# Heavy-chain swaps in an antibody Fv against myohemerythrin-1

The binder, an antibody Fv, covers a helical face of myohemerythrin-1 from *Phascolopsis gouldii*, where nonpolar side chains lie among charged and polar ones. In the starting model, all three heavy-chain CDR loops reach this surface. Every structure and every verdict on binding below comes from computation, with no experimental measurement behind it.

Target sequence: PFDIPEPYVWDESFRVFYDNLDDEHKGLFKGVFNCAADMSSAGNLKHLIDVTTTHFRNEEAMMDAAKYENVVPHKQMHKDFLAKLGGLKAPLDQGTIDYAKDWLVQHIKTTDFKYKGKL

Starting heavy and light chains: VH: QVQLVQSGAEVKKPGASVKVSCKGSGYYFDLFLIHWVRQAPGQRLEWIGEIDPYDGDTYYNQKFKGRVTLTVDISASTAYMELSSLRSEDTAVYYCARYGVGLYSGPYLDVWGQGTLVTVSS VL: DVVMTQSPLSLPVTPGEPASISCRSSQSLLDSDGNNYLNWYLQKPGQSPQLLIYGASNRASGVPDRFSGSGSGTDFTLKISRVEAEDVGVYYCMQSLQLPYTFGQGTKVEIK

Predicted structure:
């Protein structure tokens, strides 16, 4: 398991070397950070859902276009996480924030890293 | 309020087709798979298949492969199940249900439509 | 396909008394993630199924605390600590570990 950065901000250790995806990952970190900073904000939660959805769909399109061999299990991880986020309601609790922080870190460094150089 | 509302009951003859609609409201429709399940009179629930509303990806119970088609109209927040070459044993209540998953759990079907009775008789 | 077997299939109860329903699966529902992929549903007369318990032991939103789930692997139990008239209906267990999802035969709970 990879360490959770504090403050919760994207850094170079998360780079996947596709500029659009790295920029989108930065946005996900910011989205989670903002939800953590104001757990009562329904607007911050909606923004996180929107940027995560957009990012996953962009990433999946690149995987499809490249005929990436692990696309099916990767998409399933995205579907499950989106369903988890879409079921949340503000106010969020700390356990939810901790889950989201950990999920994003582990997903990028274990699952996303597998596609480096292959998209 | 999260809801799935299905189209009304249908009476069909053997060999015909039926298309059941399932309209979702009160949630992010494109984020949750829609599953289809049926229940023949006096029988247990039987899983038919699933569809991802975003890209239309489907998975079907092999029992129904070749006879069932799942589709979605994302702009109408509506999923559809079409079952062809109907037989009397297809007489059942057909349900749509929303795929759910908790933070630390496996999946479940958390919201169900009201059901659509399809009767196949000669 | 994973076979789900419930017992009893019929369960007459007196209001205020406890009830217990067993569900067994033909293979373990405990996955490497530590979760049990077992869910319980209630189908009240004339209604669609409603989720009661997910992940073997977690109550769904709005489900009274008189409902509890337990078990792991292949053996699972749903308990109702004090049956009320509104609890009548058919209870189903369902596995969600692999497709197709499969259900038990159902346990019909009735007031006697």
């Amino acid at each position: 398991p990879f360490d959770i950065p504090e403050p919760y901000v994207w850094d170079e250790s998360f780079r996947v070397f596709y500029d659009n995806l790295d920029d989108e990952h930065k946005g996900l970190f910011k989205g989670v950070f903002n939800c953590a900073a104001d757990m009562s904000s329904a607007g911050n939660l909606k923004h996180l859902i929107d940027v995560t959805t957009t990012h996953f769909r962009n990433e999946e399109a690149m995987m499809d276009a490249a005929k990436y061999e692990n696309v099916v299990p990767h998409k399933q991880m995205h579907k499950d996480f989106l369903a988890k986020l879409g079921g949340l309601k503000a106010p969020l609790d700390q356990g939810t924030i901790d889950y989201a922080k950990d999920w994003l870190v582990q997903h990028i460094k274990t699952t996303d890293f597998k596609y480096k150089g292959k998209l | 309020q999260v809801q799935l509302v299905q189209s009304g009951a249908e009476v069909k003859k053997p060999g015909a087709s039926v298309k059941v609609s399932c309209k979702g409201s009160g949630y992010y429709f494109d984020l949750f798979l829609i599953h289809w399940v049926r229940q023949a009179p006096g029988q247990r629930l039987e899983w038919i298949g699933e569809i991802d509303p975003y890209d239309g990806d489907t998975y079907y119970n092999q029992k129904f492969k070749g006879r069932v088609t799942l589709t979605v109209d994302i702009s109408a927040s509506t999923a559809y199940m079409e079952l062809s070459s109907l037989r009397s044993e297809d007489t059942a209540v057909y349900y749509c249900a929303r795929y759910g998953v908790g933070l630390y759990s496996g999946p479940y079907l958390d919201v169900w439509g009201q059901g659509t009775l399809v009767t196949v008789s000669s | 396909d994973v076979v789900m077997t419930q017992s009893p299939l019929s369960l007459p109860v007196t209001p205020g008394e406890p009830a217990s329903i067993s569900c067994r699966s033909s293979q373990s529902l405990l996955d490497s993630d530590g979760n049990n992929y077992l869910n319980w549903y209630l189908q009240k007369p004339g209604q669609s199924p409603q989720l009661l318990i997910y992940g073997a032991s977690n109550r769904a939103s709005g489900v009274p605390d008189r409902f509890s789930g337990s078990g792991s692997g292949t053996d699972f139990t749903l308990k109702i600590s004090r049956v009320e008239a509104e609890d009548v209906g058919v209870y189903y267990c369902m596995q969600s570990l692999q497709l197709p999802y499969t259900f038990g035969q159902g346990t019909k709970v009735e007031i006697k």

Residues are numbered sequentially along each chain, not by an antibody scheme. Each round modifies the running best, initially the starting design, and is compared with it.

## Round 1: heavy Asp30Tyr, Asp52Phe and Tyr99Gly

Together, heavy Asp30Tyr, Asp52Phe and Tyr99Gly score below the starting design and are dropped. Heavy Tyr30 gains a hydrogen bond to target Thr53, but heavy Phe52 cannot keep the aspartate's salt bridge to target Lys79. Glycine at heavy 99 gives up the tyrosine's hydrogen bond to target Asp80 and its contact with target Ala83. These losses may outweigh the gain, though no swap is tested alone here.

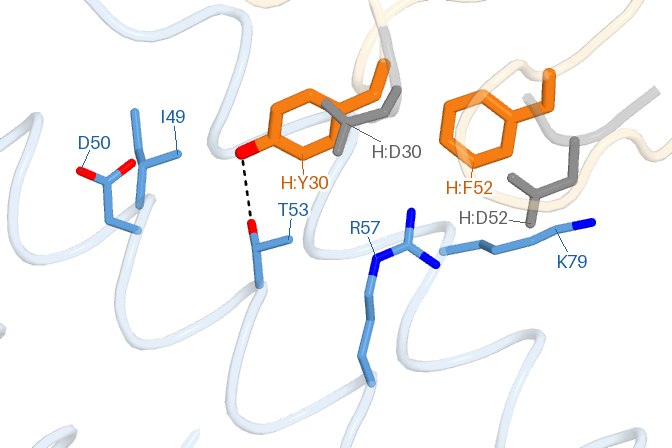
Heavy Asp30Tyr and Asp52Phe, with old side chains in gray, new ones in orange, and target Ile49, Asp50, Thr53, Arg57 and Lys79 in blue. These views use one predicted model apiece and draw its polar contacts as dashes; only those that persist from model to model count as bonds in the text.

## Round 2: heavy Val101Ile

Heavy Val101Ile comes out ahead in the prediction and becomes the running best. Valine at this CDR-H3 position rests against target Asp80 and Lys84. Isoleucine keeps both contacts and also reaches target Ala83. Its extra carbon probably fills a small space beside the alanine methyl group, burying more nonpolar surface.

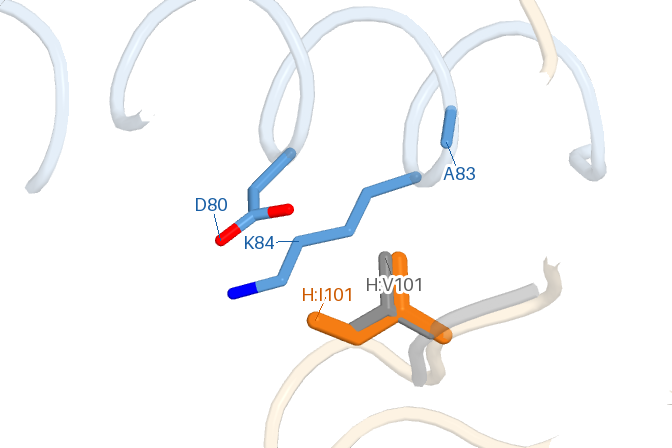
Heavy Val101Ile beside target Asp80, Ala83 and Lys84.

## Round 3: heavy Asp52Tyr, Tyr54Asp and Ile101Val

Combining heavy Asp52Tyr, Tyr54Asp and Ile101Val gives a predicted loss, so the running best stands. In CDR-H2, heavy Tyr52 still touches target Lys79 but loses the salt bridge, while heavy Asp54 forms one with target Arg57. Heavy Val101 no longer reaches target Ala83. Undoing the previous swap likely explains part of the loss, leaving the effect of the other two unclear.

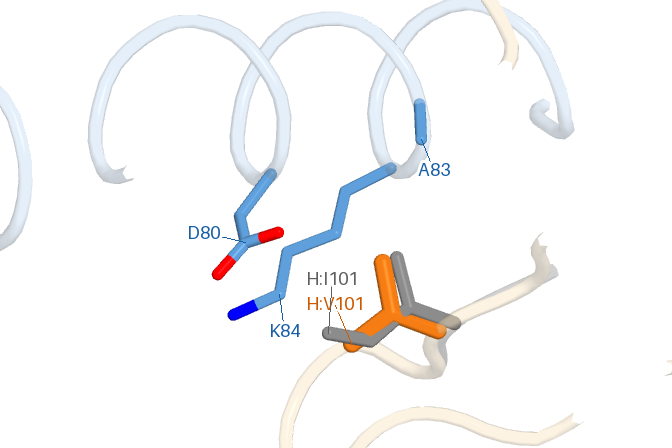
Heavy Ile101Val with target Asp80, Ala83 and Lys84.

## Round 4: heavy Leu31Phe

With heavy Leu31Phe, the design scores below the running best and is set aside. This CDR-H1 leucine lies against target Thr53 and Leu82, and phenylalanine extends that footprint to target Ile49 and Gly86. The broader contact does not explain the loss, although a rigid ring may fit this spot less comfortably than leucine.

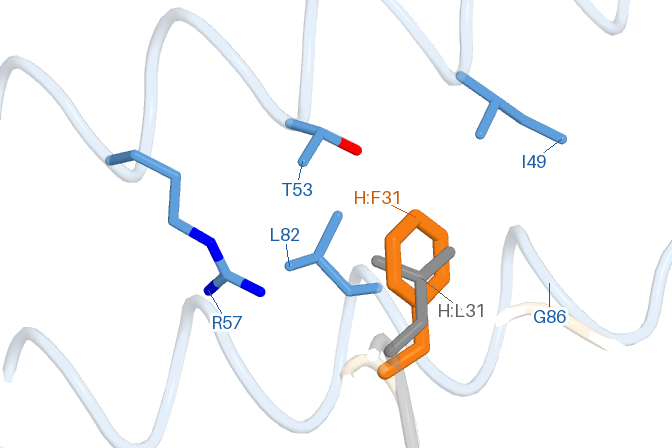
Heavy Leu31Phe among target Ile49, Thr53, Arg57, Leu82 and Gly86.

## Round 5: heavy Asp30Phe

Heavy Asp30Phe scores about level with the running best and is not kept. This CDR-H1 position exchanges a backbone hydrogen bond with target Arg57 for contact with target Thr53. Neighboring heavy Leu31 meanwhile shifts from target Thr53 to Ile49. The loop appears to trade contacts without net benefit.

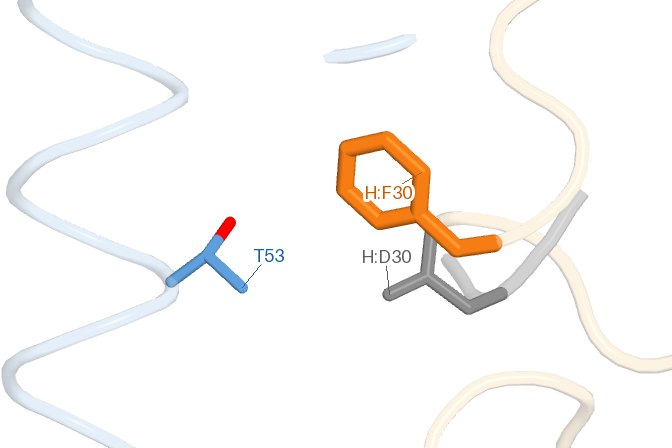
Heavy Asp30Phe next to target Thr53.

## Round 6: heavy Asp52Phe, Ile101Val and Tyr104Phe

The variant carrying heavy Asp52Phe, Ile101Val and Tyr104Phe comes out behind in the prediction and is discarded. Heavy Phe52 touches target Lys79 and Leu82 but forfeits the salt bridge to the lysine. Heavy Val101 again loses target Ala83, while heavy Phe104 keeps the tyrosine's contact with target Tyr99. The return to valine probably contributes, but the other swaps cannot be judged separately.

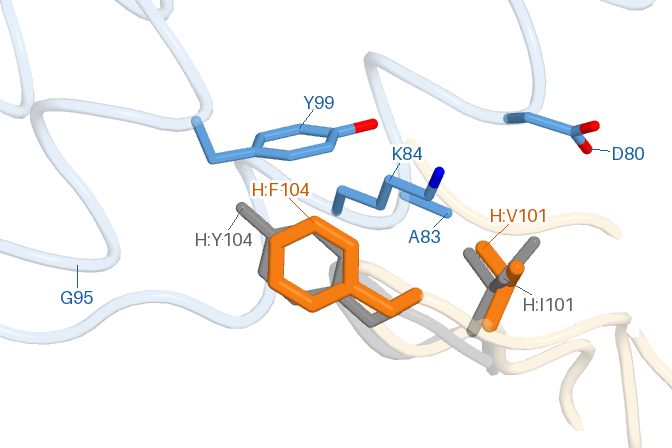
Heavy Ile101Val and Tyr104Phe with target Asp80, Ala83, Lys84, Gly95 and Tyr99.

## Round 7: heavy Tyr28Thr, Leu31Ile and Gly102Gln

Heavy Tyr28Thr, Leu31Ile and Gly102Gln bring a large predicted loss, and none is retained. Beforehand, heavy Tyr28 meets target Ile49, heavy Leu31 meets target Thr53 and Leu82, and heavy Gly102 only grazes target Lys84. Afterward, the Fv cannot be placed reliably on the target, so no new contacts can explain the result. Removing a ring, moving a side-chain branch or replacing a flexible glycine could each disturb the fit.

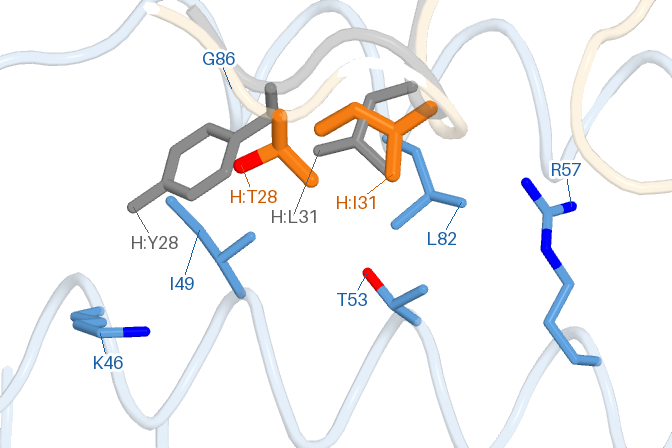
Heavy Leu31Ile and Tyr28Thr with target Lys46, Ile49, Thr53, Arg57, Leu82 and Gly86.

## Round 8: heavy Asp52Glu

Heavy Asp52Glu scores below the running best, which stays unchanged. Glutamate preserves the contact and salt bridge with target Lys79, but its longer side chain brings negative charge close to target Glu60. Repulsion between the carboxylates is a plausible cause. Heavy Asp57 also loses its own salt bridge to target Lys79.

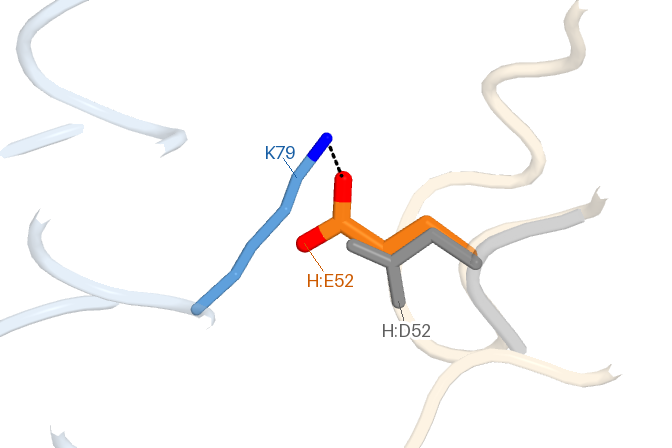
Heavy Asp52Glu beside target Lys79.

## Round 9: heavy Leu33Ala, Asp52Tyr and Tyr108Phe

Heavy Leu33Ala, Asp52Tyr and Tyr108Phe yield a predicted gain, and all three join heavy Ile101 in the running best. Heavy Tyr52 stays against target Lys79, exchanging the salt bridge for a hydrogen bond to target Gln76. Heavy 33 loses its marginal contact with that lysine, and heavy 108 has no stable target contact before or after. Nearby, heavy Tyr54 gains a hydrogen bond to target Glu60 and contact with target Leu82.

Heavy Asp52Tyr also appears in the losing combination of round 3, so its value may depend on its companions. The smaller heavy Ala33 might make room for the ring, but the credit belongs to the set.

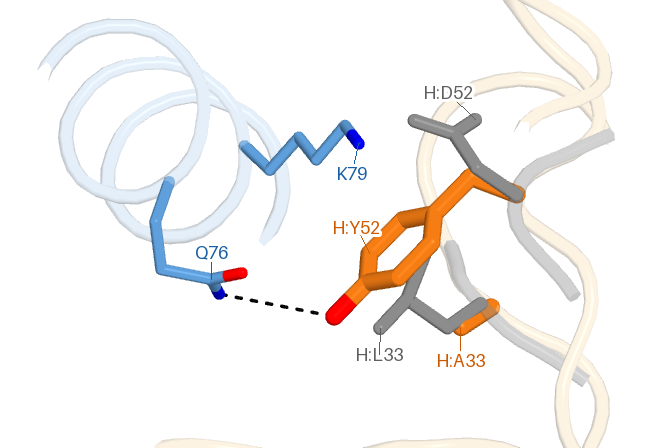
Heavy Asp52Tyr and Leu33Ala with target Gln76 and Lys79.

## Round 10: heavy Ile101Asn

Heavy Ile101Asn comes out far behind in the prediction, so isoleucine stays. Where isoleucine spans target Asp80, Ala83 and Lys84, asparagine touches only the lysine. Farther away, heavy Tyr28 loses target Ile49 and Gly86. Asparagine is broadly similar in size but polar, and its amide is costly to bury without hydrogen-bond partners. Together with the valine result, this suggests a site that rewards nonpolar filling.

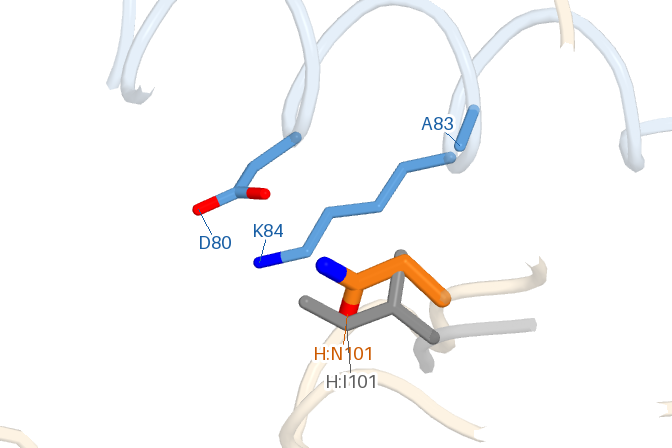
Heavy Ile101Asn beside target Asp80, Ala83 and Lys84.

## Round 11: heavy Tyr54Asp

For heavy Tyr54Asp, the result is a slight predicted loss, and the swap is dropped. Tyrosine contacts target Arg57, Glu60, Lys79 and Leu82, with a hydrogen bond to the glutamate. Aspartate keeps only target Arg57, now with a salt bridge. That charge pair may recover much of what the ring provides.

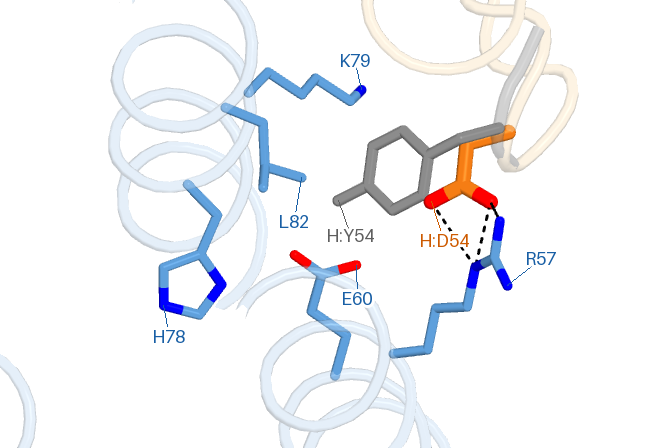
Heavy Tyr54Asp with target Arg57, Glu60, His78, Lys79 and Leu82.

## Round 12: heavy Leu31Trp

Heavy Leu31Trp scores far below the running best and is not adopted. Tryptophan reaches target Ile49 and hydrogen-bonds to target Thr53, but abandons leucine's contact with target Leu82. Heavy Tyr28 also moves from target Ile49 and Gly86 to Lys46. As with phenylalanine in round 4, the ring may be too bulky for this position.

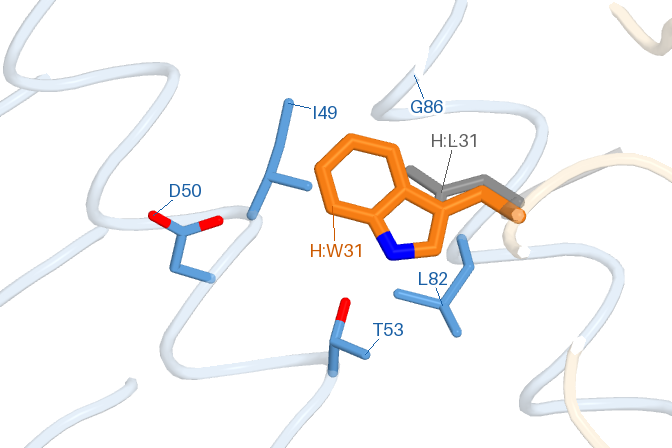
Heavy Leu31Trp among target Ile49, Asp50, Thr53, Leu82 and Gly86.

## Round 13: heavy Asp30Trp, Tyr54Arg and Tyr99Ala

Applied together, heavy Asp30Trp, Tyr54Arg and Tyr99Ala produce a predicted loss, leaving the running best in place. Heavy Trp30 gives up a salt bridge to target Arg57 and only brushes target Thr53. Heavy Arg54 pairs with target Glu60 and retains target Leu82, but covers less than tyrosine. Heavy Ala99 loses the hydrogen bond to target Asp80 and most contact with target Ala83. Any of these changes could contribute.

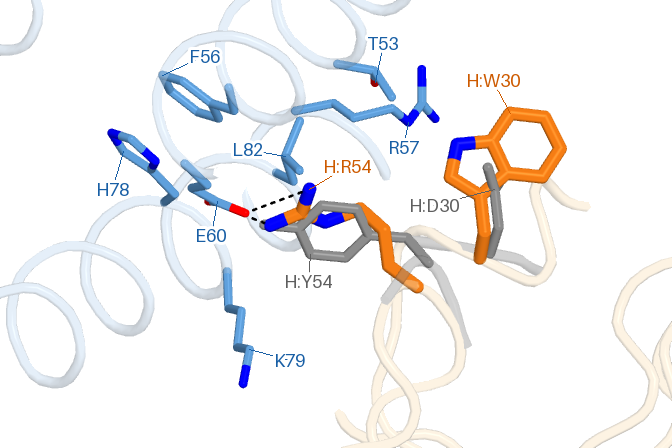
Heavy Tyr54Arg and Asp30Trp with target Thr53, Phe56, Arg57, Glu60, His78, Lys79 and Leu82.

## Round 14: heavy Tyr54Phe

Heavy Tyr54Phe scores above the running best and is carried forward. Without its hydroxyl, the ring leaves target Glu60 and Lys79 and meets target Thr53 and Phe56, while keeping target Arg57 and Leu82. It seems to settle into a more nonpolar patch, which may repay the lost hydrogen bond. Elsewhere, heavy Glu50 replaces heavy Asp55 and Asp57 as the salt-bridge partner of target Lys79, and heavy Tyr52 loses its hydrogen bond to target Gln76.

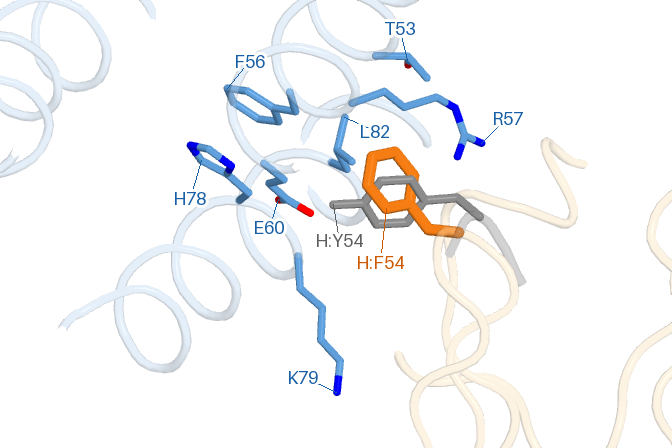
Heavy Tyr54Phe with target Thr53, Phe56, Arg57, Glu60, His78, Lys79 and Leu82.

## The resulting design

The overall best carries heavy Leu33Ala, Asp52Tyr, Tyr54Phe, Val101Ile and Tyr108Phe, with the light chain unchanged. It comes out far ahead of the start in the prediction, and its interface is modelled with confidence.

Final heavy and light chains: VH: QVQLVQSGAEVKKPGASVKVSCKGSGYYFDLFAIHWVRQAPGQRLEWIGEIYPFDGDTYYNQKFKGRVTLTVDISASTAYMELSSLRSEDTAVYYCARYGIGLYSGPFLDVWGQGTLVTVSS VL: DVVMTQSPLSLPVTPGEPASISCRSSQSLLDSDGNNYLNWYLQKPGQSPQLLIYGASNRASGVPDRFSGSGSGTDFTLKISRVEAEDVGVYYCMQSLQLPYTFGQGTKVEIK

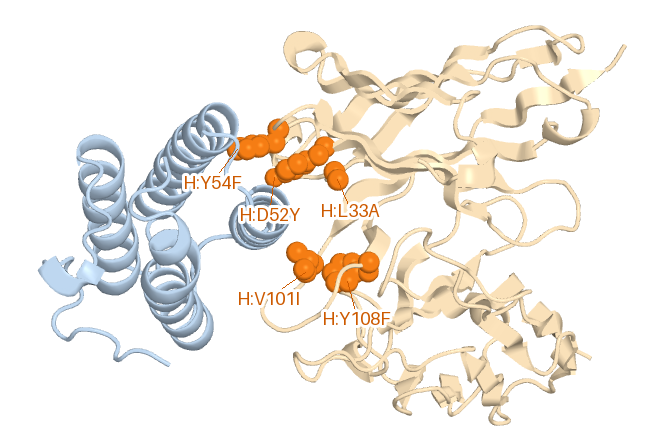
The whole final complex, with the target in pale blue, the binder in pale orange and side chains that differ from the start as orange spheres.

## What this target wants from a binder

The predictions favor well-fitted nonpolar side chains on the heavy loops. The clearest cases are isoleucine at heavy 101, across target Asp80, Ala83 and Lys84, and phenylalanine at heavy 54, against target Thr53, Phe56, Arg57 and Leu82. Leucine is preferred at heavy 31, beside target Thr53 and Leu82. Tyrosine at heavy 52 features in a gain only alongside heavy Ala33 and Phe108.

Other modelled contacts are never tested by a lone swap. Heavy Tyr28 and Phe32 lie near target Gly86, heavy Tyr99 hydrogen-bonds to target Asp80, heavy Glu50 pairs with target Lys79, and heavy Leu103 and Tyr104 cover target Tyr99.

The predictions disfavor aromatic bulk at heavy 31, a smaller or polar residue at heavy 101, and a longer acid at heavy 52 that approaches target Glu60. Combinations that remove the ring of heavy Tyr28 or Tyr99 also fall behind. On this surface, an added contact or salt bridge does not by itself ensure better predicted binding.